Mutating a nanobody against an Enterococcus PTS sugar transporter subunit IIA

The target is subunit IIA of an Enterococcus PTS sugar transporter: MGSPLFGKVFSLKSVPLHPLAQGILGEGVVVLPYEGKLVAPFAGEVVSILPNQHVITLRSEKGTELLIHLGINSKKAANDLFKLNKMAGDQIYPGESLIEFDLTLLKELGIDSRSMIILLEAEGEFIWKEELNYLETFVEIEEK

The starting nanobody is: EVQLVESGGGLVQAGGSLRLSCVASGINVELTILAWYRQPPGNERDWVATIFLDKTFYADSVKGRFTVSRDNAKNTLYLQMNSLEPEDTATYYCWDNQYDIWGQGTLVTVSS

Folding the sequences together gives this model.
């Protein structure tokens, strides 16, 4: 599975105070993005976008679901900090821009841009790297 | 104002059942990630169960005995607890991801 973000990689343990980082929804990684763009990691669909637009769930054509939580405290952000290019139910193709955000503005507002990428209800072997580029393989999904 | 209020705790015999409720205000339970946590006396808060969209997730210690659900019309999260054991004794909290808000908790005591 390719990376939806371009940035520096950390384990979920790097955000120990956040309940989602304790693995309650599945295994995952943290990415500190170098660019304010979230891309589709695979062909599939958008399952949901939560109300303040900091959480998006994607489903691949093979049924694998991925949750991306943008920022650690992004729920304190003002409206429209995250520009949506897709809606729930939309089809996605690898590399399409899904959400855009301004890293400089987030930093000015004191928002931690570290983002969680969580593999829902599936297991995978994570390929640990210091950095990931867009669509660079970061996890190999185990067959059902 | 965003608020979560738990209820339904009490004293129950081992092997018994109890249903907890968490009534939400200022958020839509259908549109957020919701979870139950518990804090045993003298211990740290432990994750119990999560509901998100049509998916439910459980800690290994409660799987098969506890069921998390929600009623969208009542804006309420539930935890059905069956086959209760003394180690299930704890204060139970509901939690919401959208605002990172905790309820005040409801005490469950399971006697042998």
């Amino acid at each position: 599975m390719g990376s939806p973000l371009f940035g520096k990689v950390f384990s979920l343990k790097s955000v120990p105070l956040h309940p989602l980082a304790q693995g309650i929804l599945g295994e995952g990684v943290v990415v500190l993005p170098y660019e304010g763009k979230l891309v589709a990691p695979f062909a599939g669909e958008v399952v949901s976008i939560l109300p303040n637009q900091h959480v998006i769930t994607l489903r691949s054509e093979k049924g694998t679901e991925l949750l991306i939580h943008l920022g650690i405290n992004s729920k304190k952000a003002a409206n429209d900090l995250f520009k949506l290019n897709k809606m729930a139910g939309d089809q996605i193709y690898p590399g399409e821009s899904l959400i855009e955000f301004d890293l400089t503005l987030l930093k000015e507002l004191g928002i931690d841009s570290r983002s969680m990428i969580i593999l829902l209800e599936a297991e995978g072997e994570f390929i640990w790297k210091e950095e990931l580029n867009y669509l660079e393989t970061f996890v190999e999904i185990e067959e059902k | 104002e965003v608020q979560l209020v738990e209820s339904g705790g009490g004293l129950v015999q081992a092997g018994g059942s109890l249903r907890l409720s968490c009534v939400a205000s200022g958020i839509n339970v259908e549109l957020t990630i919701l979870a139950w946590y518990r804090q045993p006396p003298g211990n740290e808060r432990d994750w119990v169960a999560t509901i998100f969209l049509d998916k439910t997730f459980y800690a290994d210690s409660v799987k098969g005995r506890f069921t998390v659900s929600r009623d969208n019309a009542k804006n309420t999260l539930y935890l059905q607890m069956n086959s209760l054991e003394p180690e299930d004794t704890a204060t139970y909290y509901c939690w919401d991801n959208q605002y990172d808000i905790w309820g005040q908790g409801t005490l469950v005591t399971v006697s042998s």

The site is a hydrophobic patch formed by target P19, L20, I24, L25, L50 and L67, with polar residues such as target H18, Q53, E65 and E121 around it. Nanobody I33, W47, T50, F52, F57 and W95 cover the patch.

All structures and outcomes here come from computation, and none has been measured. Numbering runs sequentially along each chain, without an antibody scheme, and residues belong to the nanobody unless labelled as the target's. Each variant is built on the best design so far, called the template.

K55R changes a CDR2 lysine that forms salt bridges with target E65 and E121. Predicted binding stays about the same, and K55 is kept. Arginine pairs with the same glutamates while coming close to the positive target R59, so either basic side chain seems able to serve this acidic spot.

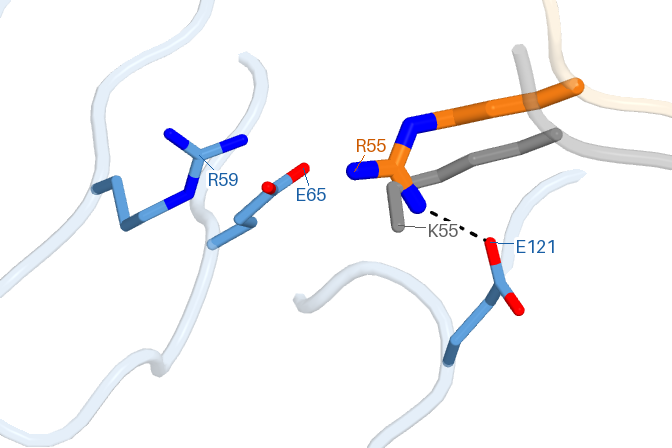
K55R beside target R59, E65 and E121, with the old side chain gray, the new one orange and target residues blue. In every panel, a dashed line is a polar contact in that particular model; the text goes by what most predictions agree on, which may be fewer bonds.

L31I alters a CDR1 leucine resting against target P51. The calculation has no real preference, so L31 stays. Isoleucine keeps that contact. Elsewhere, T50 gains a hydrogen bond to the backbone of target I24, while F52 loses target L50 and W95 loses target L20, shifts that may cancel out.

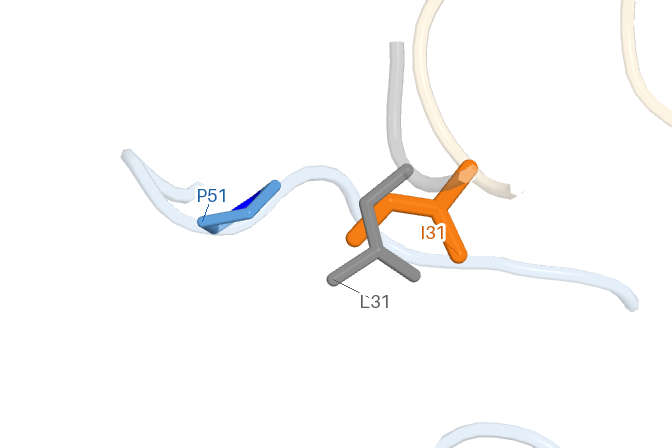
L31I next to target P51.

D100E lengthens a CDR3 aspartate that only grazes target P19 and K75. The modelled interaction is essentially unchanged, and the mutation is dropped. Glutamate lies against target N73 and hydrogen bonds to the backbone of target N73 and S74. The cost of ordering and desolvating a flexible, charged side chain may offset those bonds.

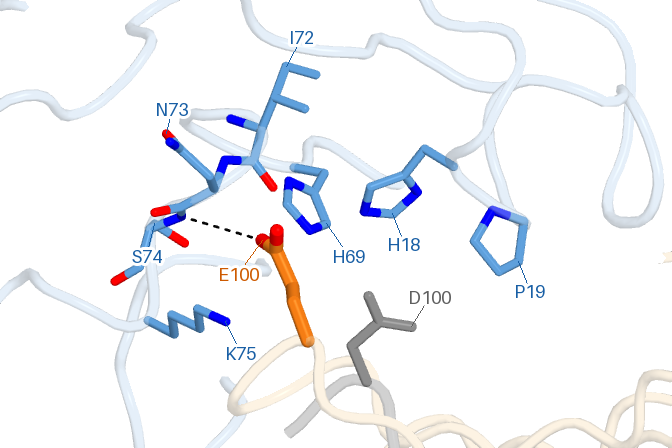
D100E with target H18, P19, H69 and the stretch from I72 to K75.

T32Y puts a large ring in CDR1, where threonine lightly brushes target L50. The variant is predicted to bind about as well as the template, which keeps T32. Tyrosine also just brushes target L50, so its bulk apparently adds little. T50 and W95 pick up contacts with target I24, while W95 loses target L20.

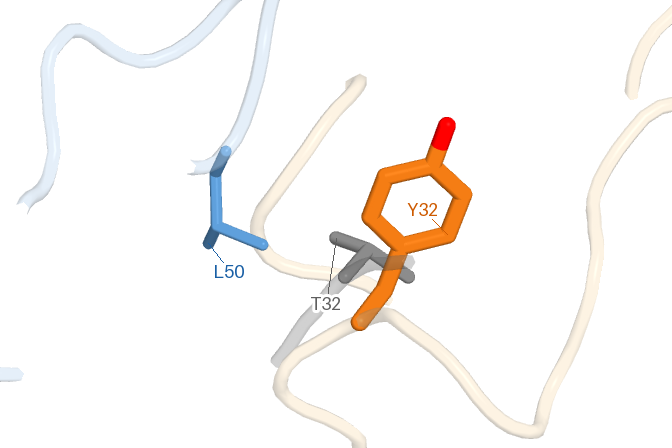
T32Y near target L50.

D100N removes the charge from the aspartate at the fringe of target P19 and K75. This is predicted to improve binding, and the variant becomes the template. Asparagine itself hardly touches target P19, but framework Y37 gains a hydrogen bond to target Q22. The benefit may be indirect, with a neutral residue letting the neighboring surface settle better.

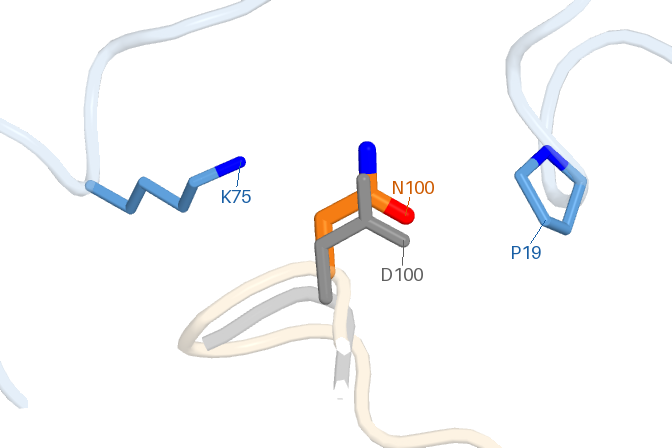
D100N with target P19 and K75.

T32V swaps a hydroxyl for a methyl on the threonine that skims target L50. The modelled interaction gets much weaker, so T32 remains. Valine has no consistent target contact, Y37 loses its bond to target Q22, and W102 leaves target P19. Since tyrosine is tolerated on the earlier template, a hydroxyl may matter here, though the local contacts don't explain so large a loss.

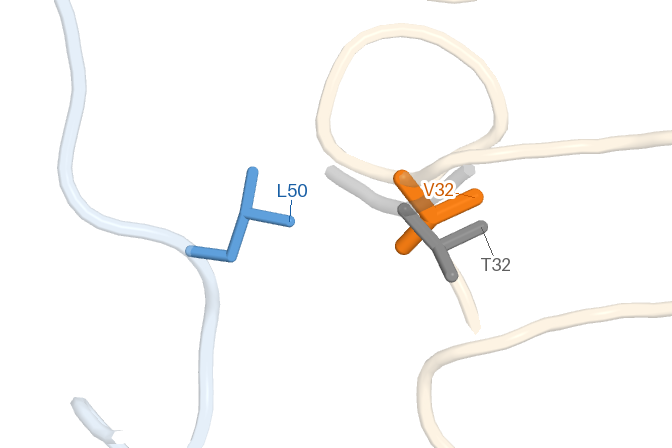
T32V near target L50.

L53P and Q98E come together. L53 in CDR2 leans on target S48, and Q98 in CDR3 on target P51. The pair is favored by the calculation, and both enter the template. P53 now sits against target L50, and E98 against target N52 and Q53. CDR1 gains hydrogen bonds to target Q53 through T32 and the backbones of L31 and I33. These may outweigh the contacts lost between L31 and target P51, Y37 and target Q22, and F52 and target L50. Neither mutation can be credited alone.

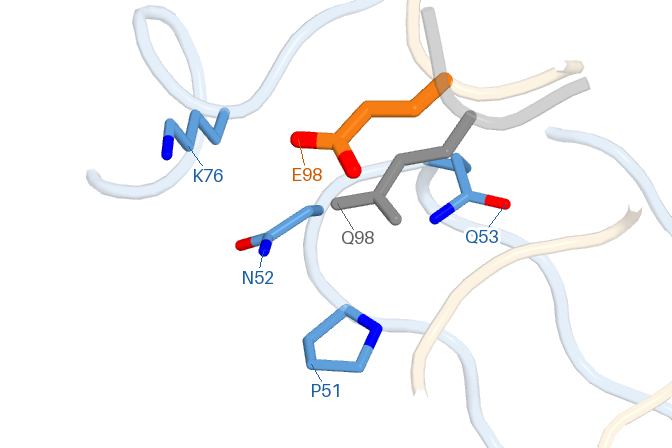
Q98E with target P51, N52, Q53 and K76.

E98H replaces the glutamate lying against target N52 and Q53. The variant is predicted to bind far more weakly and is set aside. Histidine touches both residues and even adds backbone-mediated hydrogen bonds with them, so the contacts don't account for the result. Losing a negative charge near target K75 and K76 is one possible cause.

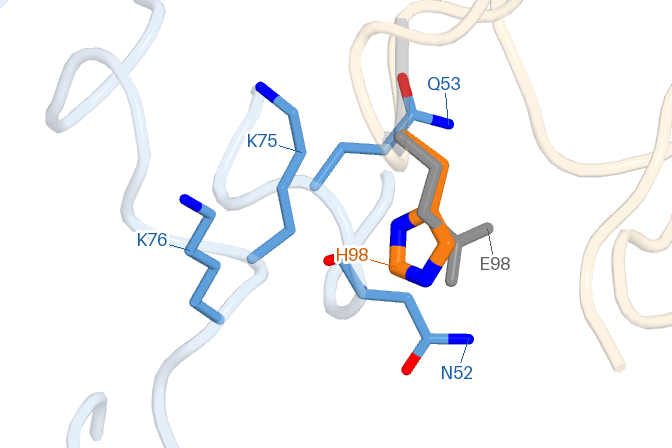
E98H with target N52, Q53, K75 and K76.

Y99D puts an acid in place of a CDR3 tyrosine that makes only glancing contact with target K76. The calculation strongly disfavors it, and Y99 stays. No reliable binding arrangement emerges. The tyrosine may support the shape of CDR3, something a potential charge pair would not replace.

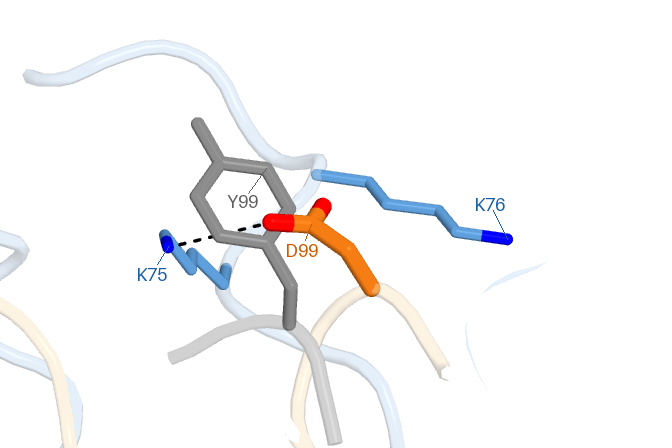
Y99D near target K75 and K76.

W95F shrinks the CDR3 tryptophan that covers target H18, P19 and L20. It is predicted to impair binding severely, so the template keeps W95. The nanobody can no longer be placed with confidence, perhaps because the smaller ring cannot span this part of the patch.

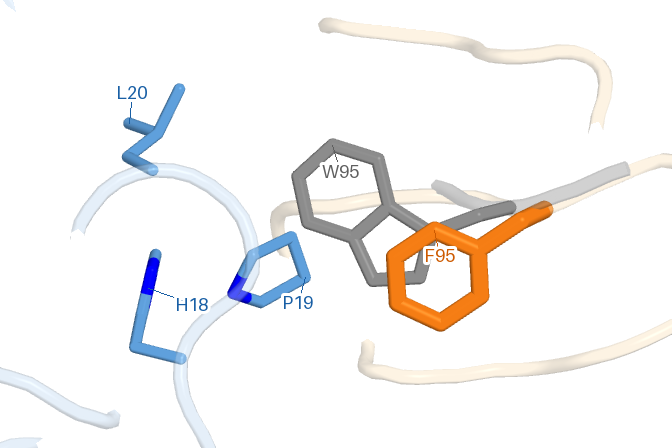
W95F with target H18, P19 and L20.

E98D shortens the side chain that meets target N52 and Q53 while keeping its charge. Predicted binding falls sharply, and the mutation is discarded. The modelled complex is too uncertain to read contacts from, but charge alone is evidently insufficient, and glutamate's reach probably matters.

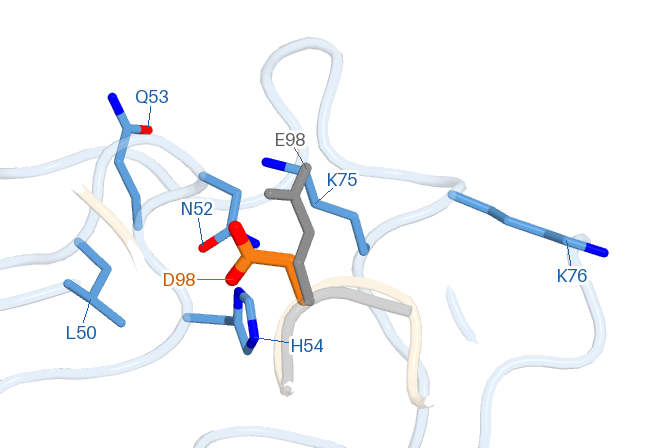
E98D with target L50, N52, Q53, H54, K75 and K76.

E98L puts a hydrophobic side chain in the same spot by target N52 and Q53. This is heavily disfavored by the calculation, leaving E98 in place. Leucine touches target N52 but not Q53, and the I33 backbone loses its bond to target Q53. Taken with histidine and aspartate, this suggests that the position needs both length and negative charge.

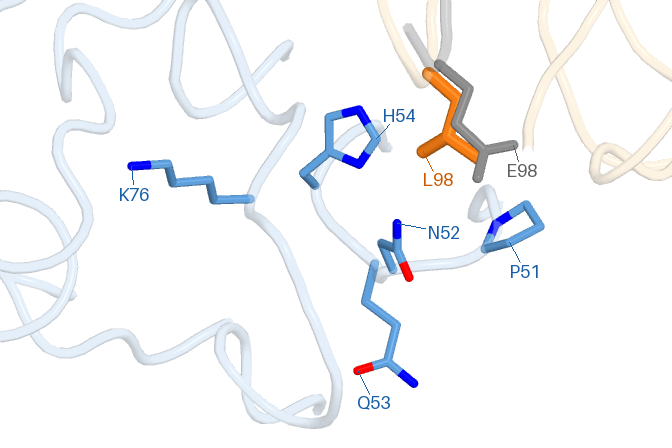
E98L with target P51, N52, Q53, H54 and K76.

F52K replaces a CDR2 phenylalanine nestled against target L25 and L67. The variant is predicted to bind more tightly and becomes the template. Lysine keeps the contact with target L67 and hydrogen bonds to target T57. Nearby D54 now meets target V47, though it also approaches the like-charged target E65. Lysine probably suits this border because its carbon chain can lie on leucine while its amine finds a polar partner.

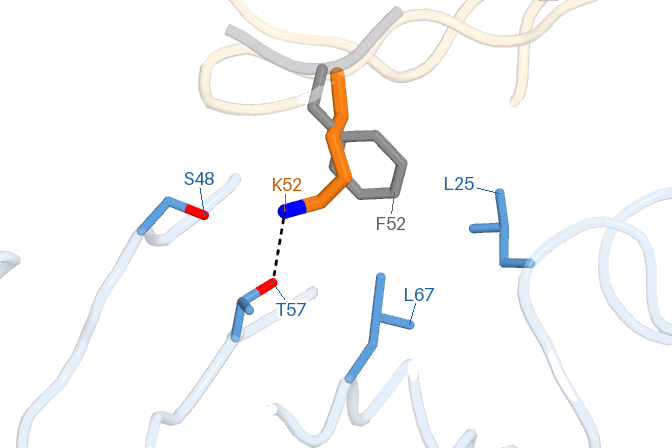
F52K with target L25, S48, T57 and L67.

I33W with W95F enlarges one central residue and shrinks another. I33 contacts target L20 and L50, and W95 contacts target H18, P19 and L20. Together they are predicted to diminish binding greatly, and neither is kept. There is no dependable model of the complex. W95F is already damaging alone on an earlier template, so I33W appears not to rescue it, and its own effect is unknown.

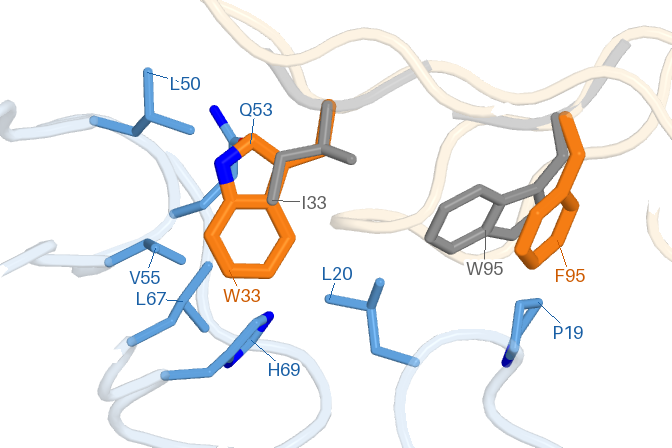
I33W and W95F laid onto the template's pose, with target P19, L20, L50, Q53, V55, L67 and H69.

N100Q extends the asparagine that sits at the edge of target L17, H18 and P19. The modelled interaction gets weaker, so N100 is retained. Glutamine hydrogen bonds to target H18 and the backbone of target I72, and E98 gains a bond to target N52, none of which explains a loss. As with glutamate here, fixing a longer side chain in place may use up the benefit of its bonds.

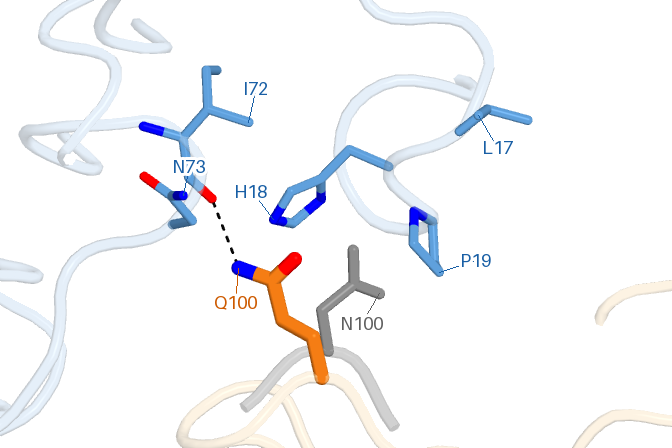
N100Q with target L17, H18, P19, I72 and N73.

N28I changes a CDR1 asparagine that has no persistent contact with the target. The calculation disfavors it by a wide margin, and N28 stays. Isoleucine makes no lasting contact either, so the interface offers no explanation. An effect on the conformation of CDR1 is plausible.

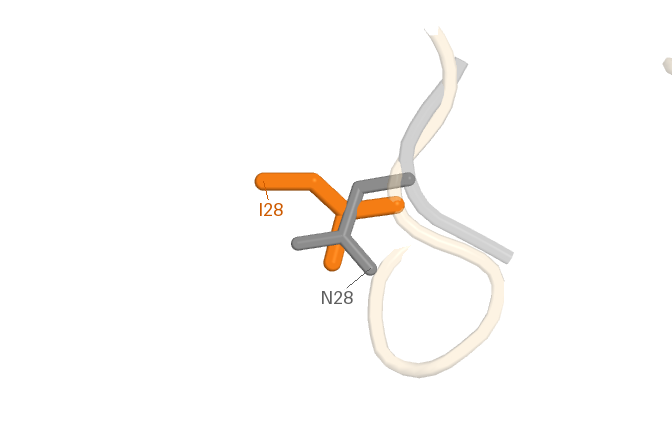
N28I, with no target residue close enough to be drawn.

The best design overall carries F52K, L53P, Q98E and D100N. It is predicted to bind much more tightly than the starting nanobody, with moderate confidence in the modelled interface.

Its sequence is: EVQLVESGGGLVQAGGSLRLSCVASGINVELTILAWYRQPPGNERDWVATIKPDKTFYADSVKGRFTVSRDNAKNTLYLQMNSLEPEDTATYYCWDNEYNIWGQGTLVTVSS

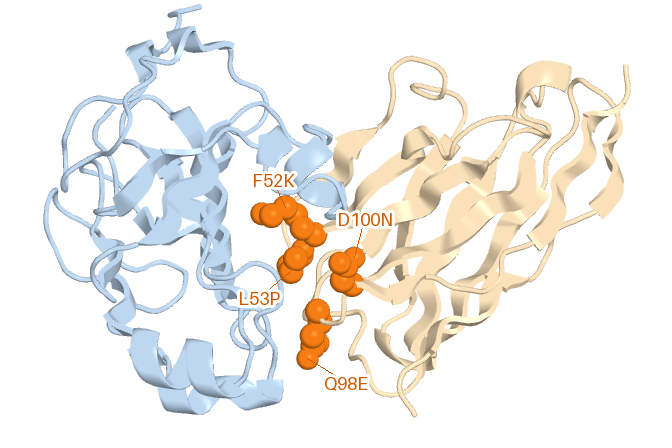
The final complex, with the target pale blue, the nanobody pale orange and the mutated side chains as orange spheres.

For this target, the predictions favor a hydrophobic center with well-fitted polar residues around it. The center uses a full-sized tryptophan at 95 over target H18, P19 and L20, and aliphatic I33 against target L20 and L50. Y37 and W102 meet target P19, while W47, T50 and F57 cover target I24 and L25.

Around that center, the calculation favors lysine at 52 toward target T57, and P53 on target L50 together with E98 on target Q53, which also hydrogen bonds to CDR1. Lysine or arginine at 55 pairs with target E65 and E121, N97 bonds to target H18 and H69, and short, neutral asparagine does best at 100.

The predictions argue against shrinking W95 or exchanging E98 for histidine, aspartate or leucine. They also argue against T32V, Y99D and N28I, which shows that a residue with little target contact is not necessarily free to change.